The target is the bacterial regulator of nucleoside diphosphate kinase: MAPHSNPIVLTEFDRDRLARLLEALRARPGGDSPNLEALEIEIERADVVKPADIPPNVVTMNSRVELVDLDTEERLCVTVVFPGNADVKSGRISVLAPMGLALLGCREADEVEWPTPSRTRRLRIERIAYQPEASGRFDL

The starting antibody Fv, numbered sequentially along each chain: VH: EVQLVQSGAEVKKPGSSVKVSCKASGYPITDSYLHWVRQAPGQGLEWIGEILPRKGETKYNQKFKDRATLTVDKSTSTAYMELSSLRSEDTAVYYCARELLPLMSDFLAVWGQGTLVTVSS VL: DIQMTQSPSSVSASVGDRVTITCKASQSSGNYLAWYQQKPGKSPKLLIYKAGGLQSGVPSRFSDSGSGTDFTLTISSLQPEDFATYFCQQADPSSYTFGGGTKVEIK

Structure prediction before any mutation:
């Protein structure tokens, strides 16, 4: 994963939880993986705001995001979650997965690239169907 | 229900060609990459190639690139695999399969029922 | 192209047994590996996959482990419906590559 060209926007709550997650994972096998390093860089350079001040068009933790694949035009809906809540069958994608890492802190209408071993996939964020902060949930 | 339904079994002579069809239903065929995989009797799985139906872009296993041709007819939601210059070692069950993108990228989530192609003199 | 070495080629086992199948890849693809199950006369069925930290939902008796180039599928308590052939699979920019298969047979 390459970091975004510009700083992403994070809530203080998400920044703090992601930092604790990264600290816990560094001591384990695979603690220096490219995905963990990429997330660490994004957190360090992020524009951090209070949860009530996050723009409603930014993907935050536990946001539900509607996407379109720019090659196939297939539409899908995913929720970006912490690893312990991941469930691919329900569309709950870990922030540590390549897709989740690519979506965190992006805005509606952003195009993101999702590399896979065989190809690079291109997606567009069509709409944030649910952002916890916009719904008054600051504890998610 | 998402389904891939393939054409029936074929018996071919060496040196001829075969064209196997794969009809998609339950989804727009343009929504995902479609792959072809074969399995010789009692053997493992061998990837032939893929096609992106929306754009017609193809990628082939190097072993097959001079003999295999993948196409799609969007109006009938049907993909085709043509294999030319057949030999007895091409006797296999031929499968079409689709990815379930992007959550299952690079993996083949839905498979057709298979088409037995027998090449004998 | 990635080469996949799968072992064993077959195993005889009884209902309730623990079965372990391994795949070794010639190069790493970042934990992108799938396992397929195929019953006689049927198409392969995607059973388990990892896509850089994503995991599929599967019956709890199935688990996968490994990273880099070494991967394992474990069936903790074999059921009658699990007698089948299992294949691992990875991809790279030029190809999709399957392991040679492991036939799990009733003893």
């Amino acid at each position: 994963m390459a970091p975004h060209s510009n700083p992403i926007v994070l809530t203080e709550f998400d920044r703090d939880r992601l930092a604790r997650l990264l600290e816990a994972l560094r001591a384990r096998p695979g603690g220096d993986s490219p995905n963990l390093e990429a997330l660490e860089i994004e957190i360090e350079r992020a524009d951090v705001v209070k949860p009530a001040d996050i723009p409603p068009n930014v993907v935050t933790m536990n946001s539900r995001v509607e996407l379109v694949d720019l090659d196939t035009e297939e539409r899908l809906c995913v929720t970006v979650v912490f690893p312990g809540n991941a469930d691919v069958k329900s569309g709950r994608i870990s922030v540590l997965a390549p897709m989740g890492l690519a979506l965190l802190g992006c805005r509606e209408a952003d195009e993101v690239e999702w590399p896979t071993p065989s190809r690079t996939r291109r997606l567009r964020i069509e709409r944030i169907a649910y952002q916890p902060e916009a719904s008054g949930r600051f504890d998610l | 229900e998402v389904q891939l339904v393939q054409s029936g079994a074929e018996v071919k002579k060496p040196g001829s060609s075969v064209k196997v069809s794969c009809k998609a239903s339950g989804y727009p065929i343009t929504d995902s990459y479609l792959h072809w995989v074969r399995q010789a009797p009692g053997q493992g799985l061998e990837w032939i190639g893929e096609i992106l139906p929306r754009k017609g872009e193809t990628k082939y296993n190097q072993k097959f690139k001079d003999r295999a041709t993948l196409t799609v007819d969007k109006s009938t939601s049907t993909a085709y695999m043509e294999l030319s210059s057949l030999r007895s070692e091409d006797t296999a069950v031929y499968y079409c399969a689709r990815e379930l993108l992007p959550l299952m990228s690079d993996f083949l989530a839905v498979w057709g029922q298979g088409t037995l192609v027998t090449v004998s003199s | 192209d990635i080469q996949m070495t799968q072992s064993p080629s077959s195993v005889s086992a009884s209902v309730g047994d623990r079965v372990t199948i391994t795949c070794k890849a010639s190069q790493s693809s970042g934990n992108y590996l799938a396992w397929y199950q195929q019953k006689p006369g049927k198409s392969p069925k995607l059973l388990i996959y990892k896509a850089g930290g994503l995991q599929s939902g599967v019956p709890s008796r199935f688990s996968d482990s490994g990273s880099g180039t070494d991967f394992t599928l474990t069936i903790s308590s074999l059921q009658p419906e699990d007698f089948a052939t299992y294949f691992c699979q990875q991809a790279d920019p030029s190809s999709y590559t399957f392991g040679g298969g492991t036939k799990v047979e009733i003893k």

All structures and effects on binding here are computed predictions, and none has been measured.

Round 1 puts glycine in place of heavy-chain Ser32, and predicted binding is essentially unaffected. The serine only grazes target Thr72, and the glycine grazes target Thr72 and Glu74, so the hydroxyl seems to contribute little. Light-chain Tyr96 loses its hydrogen bond to target Arg119 at no evident cost. The starting design remains the baseline.

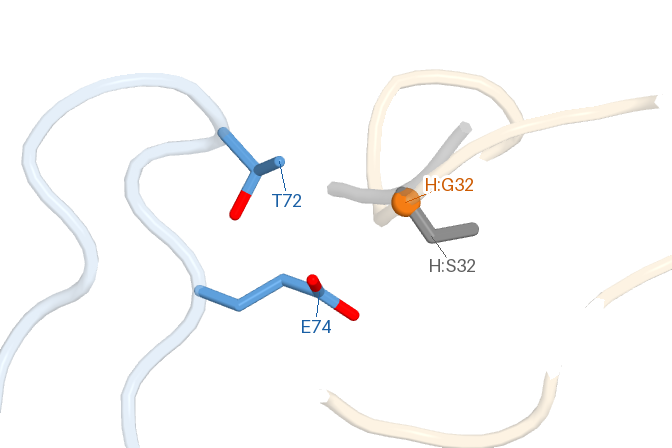
Glycine in place of heavy-chain Ser32 beside target Thr72 and Glu74, with the old side chain gray, the new residue orange and target residues blue. Each close-up shows one of several predicted models, with close polar atoms joined by dashes; some don't hold up in repeat predictions, and the text doesn't count them.

Round 2 tries lysine in place of light-chain Ala51, and the verdict is a weaker predicted binder. The alanine brushes target Pro98, whereas the lysine lies against target Trp114. A long, charged side chain may be a poor fit for this largely nonpolar patch. The alanine stays.

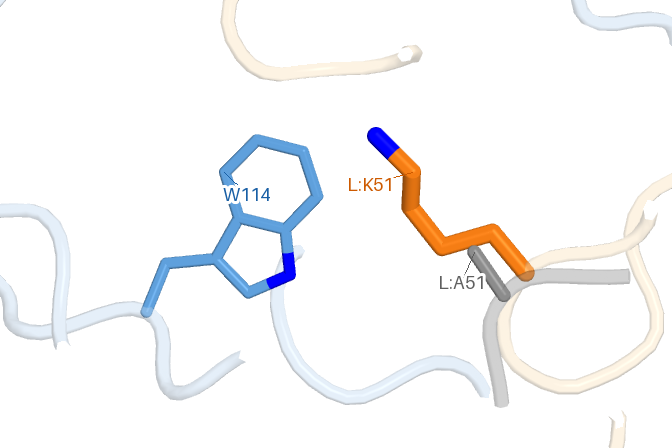
Lysine in place of light-chain Ala51, with target Trp114.

In round 3, phenylalanine in place of heavy-chain Ser32 leaves modelled target engagement far below the baseline. The serine sits lightly against target Thr72, but the variant cannot be placed reliably, so there are no new contacts to interpret. One possibility is that the ring needs more room than this site offers. The edit is dropped.

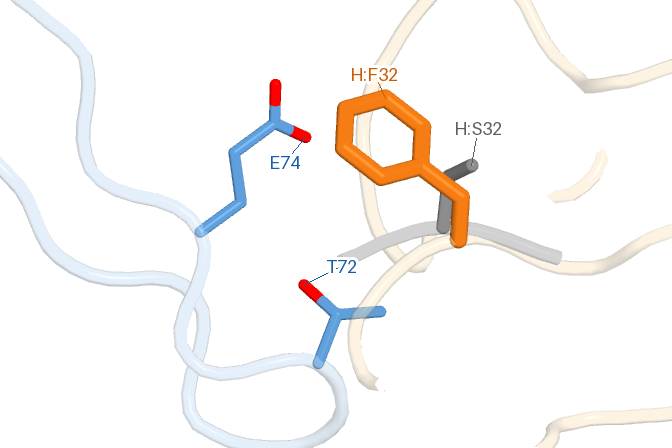
Phenylalanine in place of heavy-chain Ser32, laid onto the earlier pose, with target Thr72 and Glu74.

With asparagine in place of heavy-chain Asp31 in round 4, predicted binding is better. Both residues rest against target Glu74, so a neutral amide probably relieves repulsion between two acids. The aspartate hydrogen-bonds through its own backbone to target Thr72, while the asparagine bonds to that threonine's backbone. Heavy-chain Arg54 also gains a hydrogen bond to the backbone of target Asp71. This variant becomes the baseline.

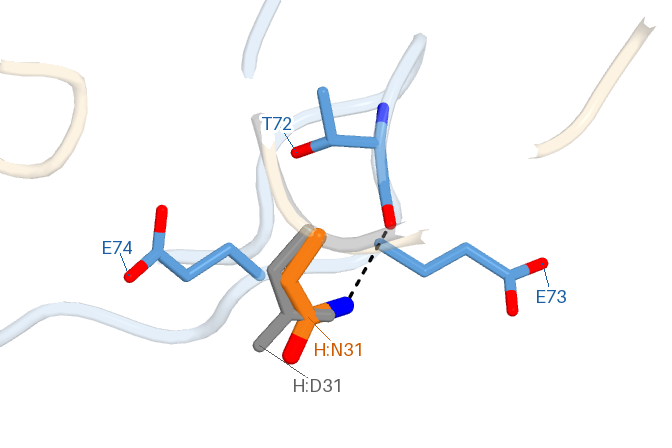
Asparagine in place of heavy-chain Asp31, with target Thr72, Glu73 and Glu74.

Round 5, serine in place of light-chain Asp92, yields a binder predicted to be equivalent. Either residue only skims target Pro117 and Ser118, which suggests that charge matters little at this fringe of the interface. The baseline is unchanged.

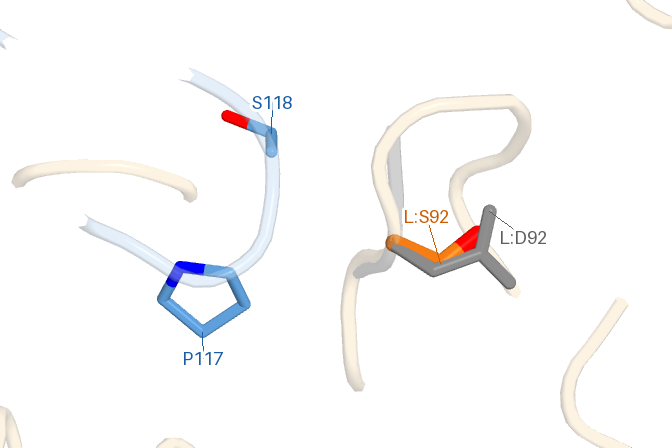
Serine in place of light-chain Asp92, with target Pro117 and Ser118.

In round 6, tryptophan in place of heavy-chain Glu99 sharply reduces predicted engagement. The glutamate forms a salt bridge with target Arg119, while the tryptophan makes only glancing contact with target Arg119 and Arg121. Heavy-chain Arg54 loses its bond to the backbone of target Asp71, and heavy-chain Leu103 comes off target Val88. Lost charge pairing and added bulk probably both contribute. The glutamate stays.

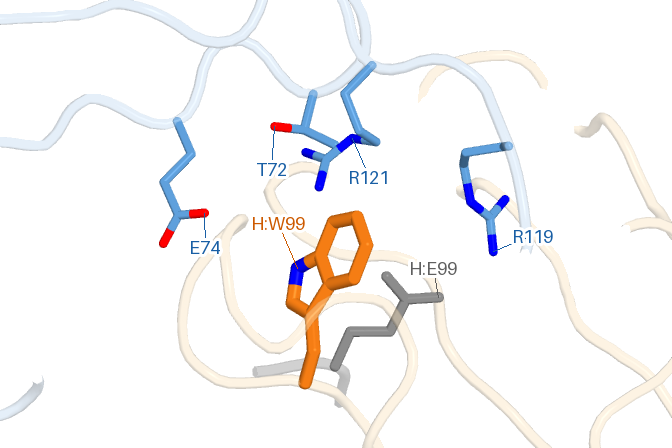
Tryptophan in place of heavy-chain Glu99, with target Thr72, Glu74, Arg119 and Arg121.

With asparagine in place of heavy-chain Leu52 in round 7, binding is expected to be far worse. The leucine rests against target Asp71. The asparagine instead hydrogen-bonds to that residue's backbone, and heavy-chain Arg54 stops doing so. The edit thus appears to give up nonpolar packing merely to trade one hydrogen bond for another. It is not kept.

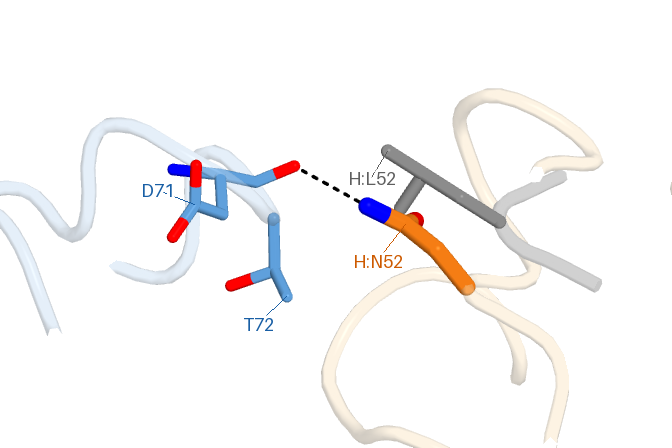
Asparagine in place of heavy-chain Leu52, with target Asp71 and Thr72.

Round 8 tries aspartate in place of heavy-chain Glu50, and the prediction is an impaired binder. Both acids form a salt bridge with target Arg119, but heavy-chain Lys59 now sits near that arginine's like charge. Heavy-chain Tyr33 also loses its packing against target Thr72, as does light-chain Leu54 against target Ile93. The shorter acid may hold the bridge only at its neighbours' expense. The baseline stands.

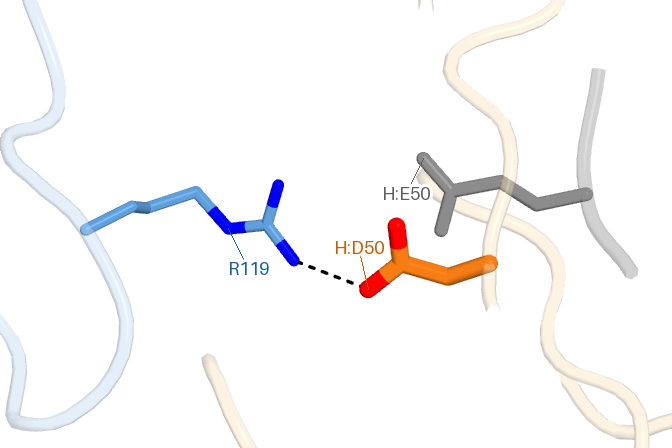
Aspartate in place of heavy-chain Glu50, with target Arg119.

In round 9, leucine in place of heavy-chain Ser32 greatly lowers modelled engagement. A faint contact with target Thr72 becomes a faint one with target Glu74. Heavy-chain Leu52 gains packing against target Thr72, and heavy-chain Lys59 approaches the similarly charged target Arg119. These changes hardly explain so large a loss, though the glycine and phenylalanine results also suggest that only small residues fit. The serine stays.

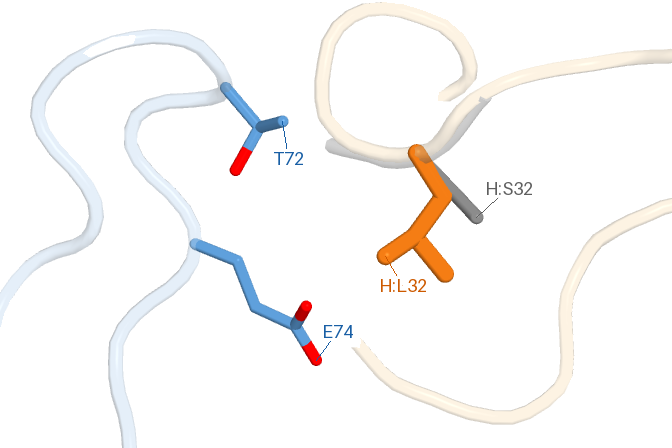
Leucine in place of heavy-chain Ser32, with target Thr72 and Glu74.

With threonine in place of light-chain Tyr32 in round 10, predicted binding is worse. The tyrosine covers target Thr116 and Pro117, but the threonine reaches only the proline, and heavy-chain Lys59 again nears target Arg119. Aromatic rings stack well on proline, and the smaller residue probably cannot supply the same surface. The edit is discarded.

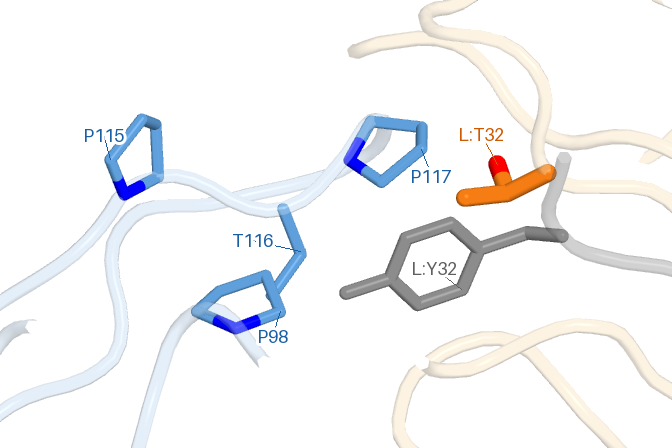
Threonine in place of light-chain Tyr32, with target Pro98, Pro115, Thr116 and Pro117.

Round 11, glutamate in place of heavy-chain Pro102, yields a binder predicted to be improved. The proline scarcely meets target Glu74 and Leu76. The glutamate packs against target Leu76, Val88 and Ile93, although it brings a like charge near target Glu74, and the pose shifts. Heavy-chain Arg98 gains a salt bridge with target Glu74, and heavy-chain Leu101 settles against target Asp69. Heavy-chain Arg54 moves its hydrogen bond from the backbone of target Asp71 to that of Thr72, while light-chain Leu54 leaves target Ile93. The benefit may come more from reseating the loop, once the rigid proline is gone, than from the new charge. This variant becomes the baseline.

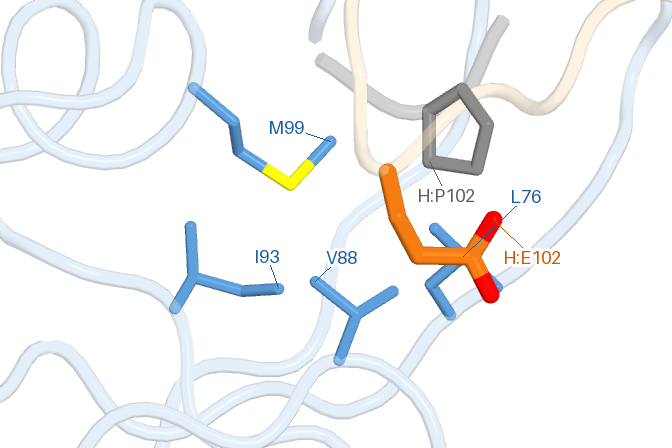
Glutamate in place of heavy-chain Pro102, the old binder laid onto the new pose, with target Leu76, Val88, Ile93 and Met99.

In round 12, valine in place of light-chain Ala51 leaves computed engagement comparable to the baseline. The alanine grazes target Asn35 and Pro98, and the valine finds no lasting contact. Light-chain Ser29 takes over from light-chain Ala91 against target Pro117. The site seems to tolerate a compact nonpolar residue better than lysine. The alanine is retained.

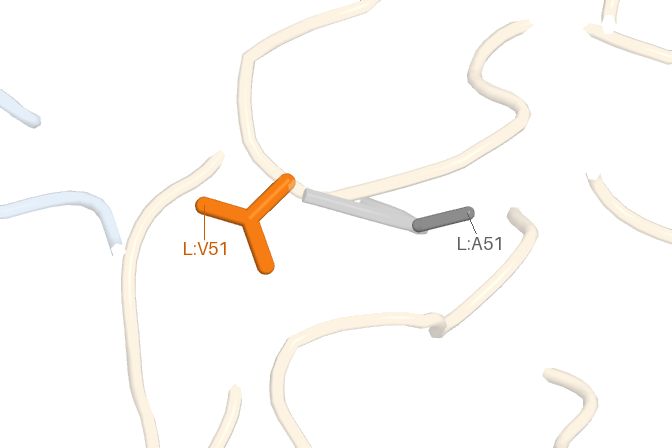
Valine in place of light-chain Ala51, the old binder laid onto the new pose, with no target residue near enough to draw.

With serine in place of heavy-chain Asn31 in round 13, predicted binding is about the same. In the shifted pose, both residues hydrogen-bond through their backbone to target Thr72 and rest against target Glu74. Light-chain Ala51 gains packing against target Pro98. The tie supports the idea that round 4 helps mainly by removing a negative charge. The asparagine stays.

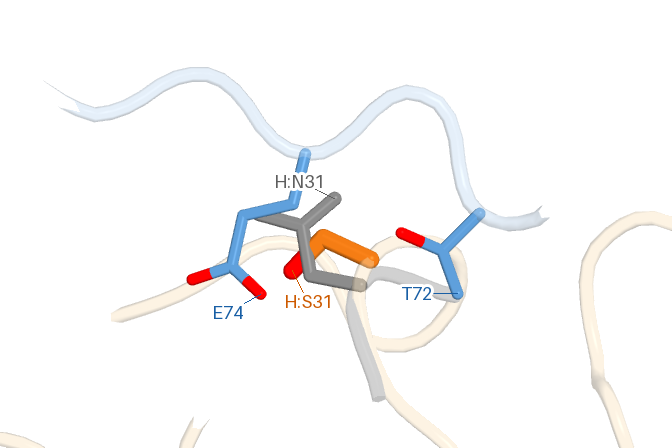
Serine in place of heavy-chain Asn31, with target Thr72 and Glu74.

Round 14 tries leucine in place of heavy-chain Tyr33, and the verdict is a poorer predicted binder. The tyrosine spans target Thr72 and Arg119, whereas the leucine just brushes the arginine. Target Thr72 also loses its hydrogen bonds with heavy-chain Asn31 and Arg54, and its packing with the latter. Heavy-chain Asp106 gains a salt bridge with target Arg121 and light-chain Leu54 meets target Asn35, but these apparently cannot replace the broad ring. The baseline holds.

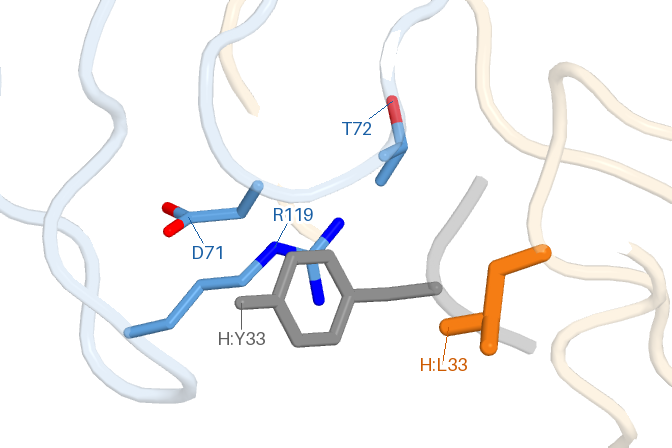
Leucine in place of heavy-chain Tyr33, with target Asp71, Thr72 and Arg119.

In round 15, leucine in place of heavy-chain Met104 raises predicted engagement above the baseline. The methionine nestles among target Pro98, Met99, Trp114 and Leu123. The leucine keeps these contacts and adds target Arg121, so its branched, less flexible side chain may suit this hydrophobic patch better. Heavy-chain Tyr33 also reaches target Arg121, and heavy-chain Lys55 forms a salt bridge with target Asp71 while nearing the positive target Arg122. In exchange, heavy-chain Leu101 leaves target Leu123, light-chain Ala91 leaves target Pro117, and light-chain Tyr32 loses a hydrogen bond to the backbone of target Pro115. The edit is kept.

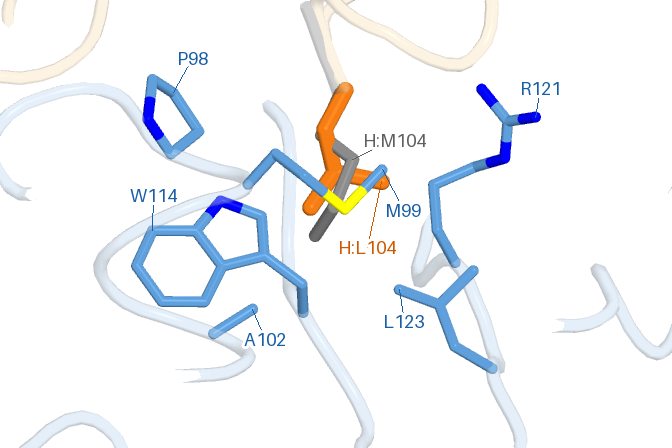
Leucine in place of heavy-chain Met104, with target Pro98, Met99, Ala102, Trp114, Arg121 and Leu123.

The best design overall carries heavy-chain Asn31, Glu102 and Leu104. Its interface is modelled with confidence, and it is predicted to bind far better than the starting design.

Its sequence: VH: EVQLVQSGAEVKKPGSSVKVSCKASGYPITNSYLHWVRQAPGQGLEWIGEILPRKGETKYNQKFKDRATLTVDKSTSTAYMELSSLRSEDTAVYYCARELLELLSDFLAVWGQGTLVTVSS VL: DIQMTQSPSSVSASVGDRVTITCKASQSSGNYLAWYQQKPGKSPKLLIYKAGGLQSGVPSRFSDSGSGTDFTLTISSLQPEDFATYFCQQADPSSYTFGGGTKVEIK

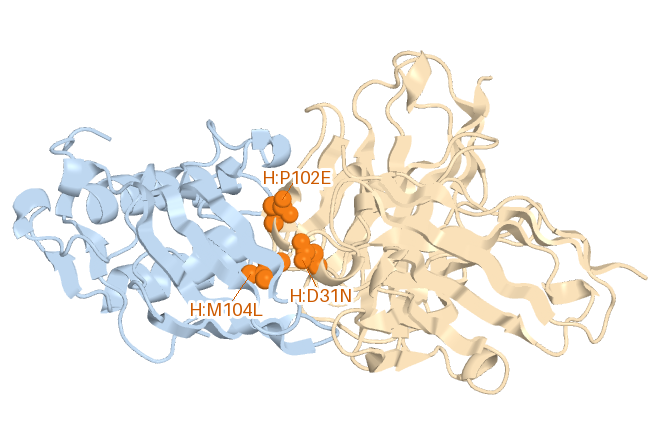
The final complex, with the target pale blue, the binder pale orange and side chains that differ from the start as orange spheres.

Against this target, the predictions favor charge pairing alongside hydrophobic packing. Glutamates at heavy-chain positions 50 and 99 hold target Arg119, while heavy-chain Lys55, Arg54 and Arg98 pair with target Asp71, Glu73 and Glu74 respectively. Leucines at heavy-chain positions 101, 103 and 104 cover the nonpolar surface around target Leu76, Val88, Met99 and Trp114, with glutamate preferred to proline at heavy-chain position 102. Tyrosine rings suit heavy-chain position 33, across target Thr72 and Arg119, and light-chain position 32, against target Pro117. Heavy-chain Asp106 and light-chain Tyr96 hydrogen-bond to target Ser118, though no edit tests them. Heavy-chain position 31 does best with a neutral polar residue.

The predictions disfavor aspartate at heavy-chain position 31, bulk at heavy-chain position 32, asparagine in place of heavy-chain Leu52 and lysine at light-chain position 51. They also argue against shortening heavy-chain Glu50, trading heavy-chain Glu99 for a large uncharged residue, or shrinking heavy-chain Tyr33 or light-chain Tyr32.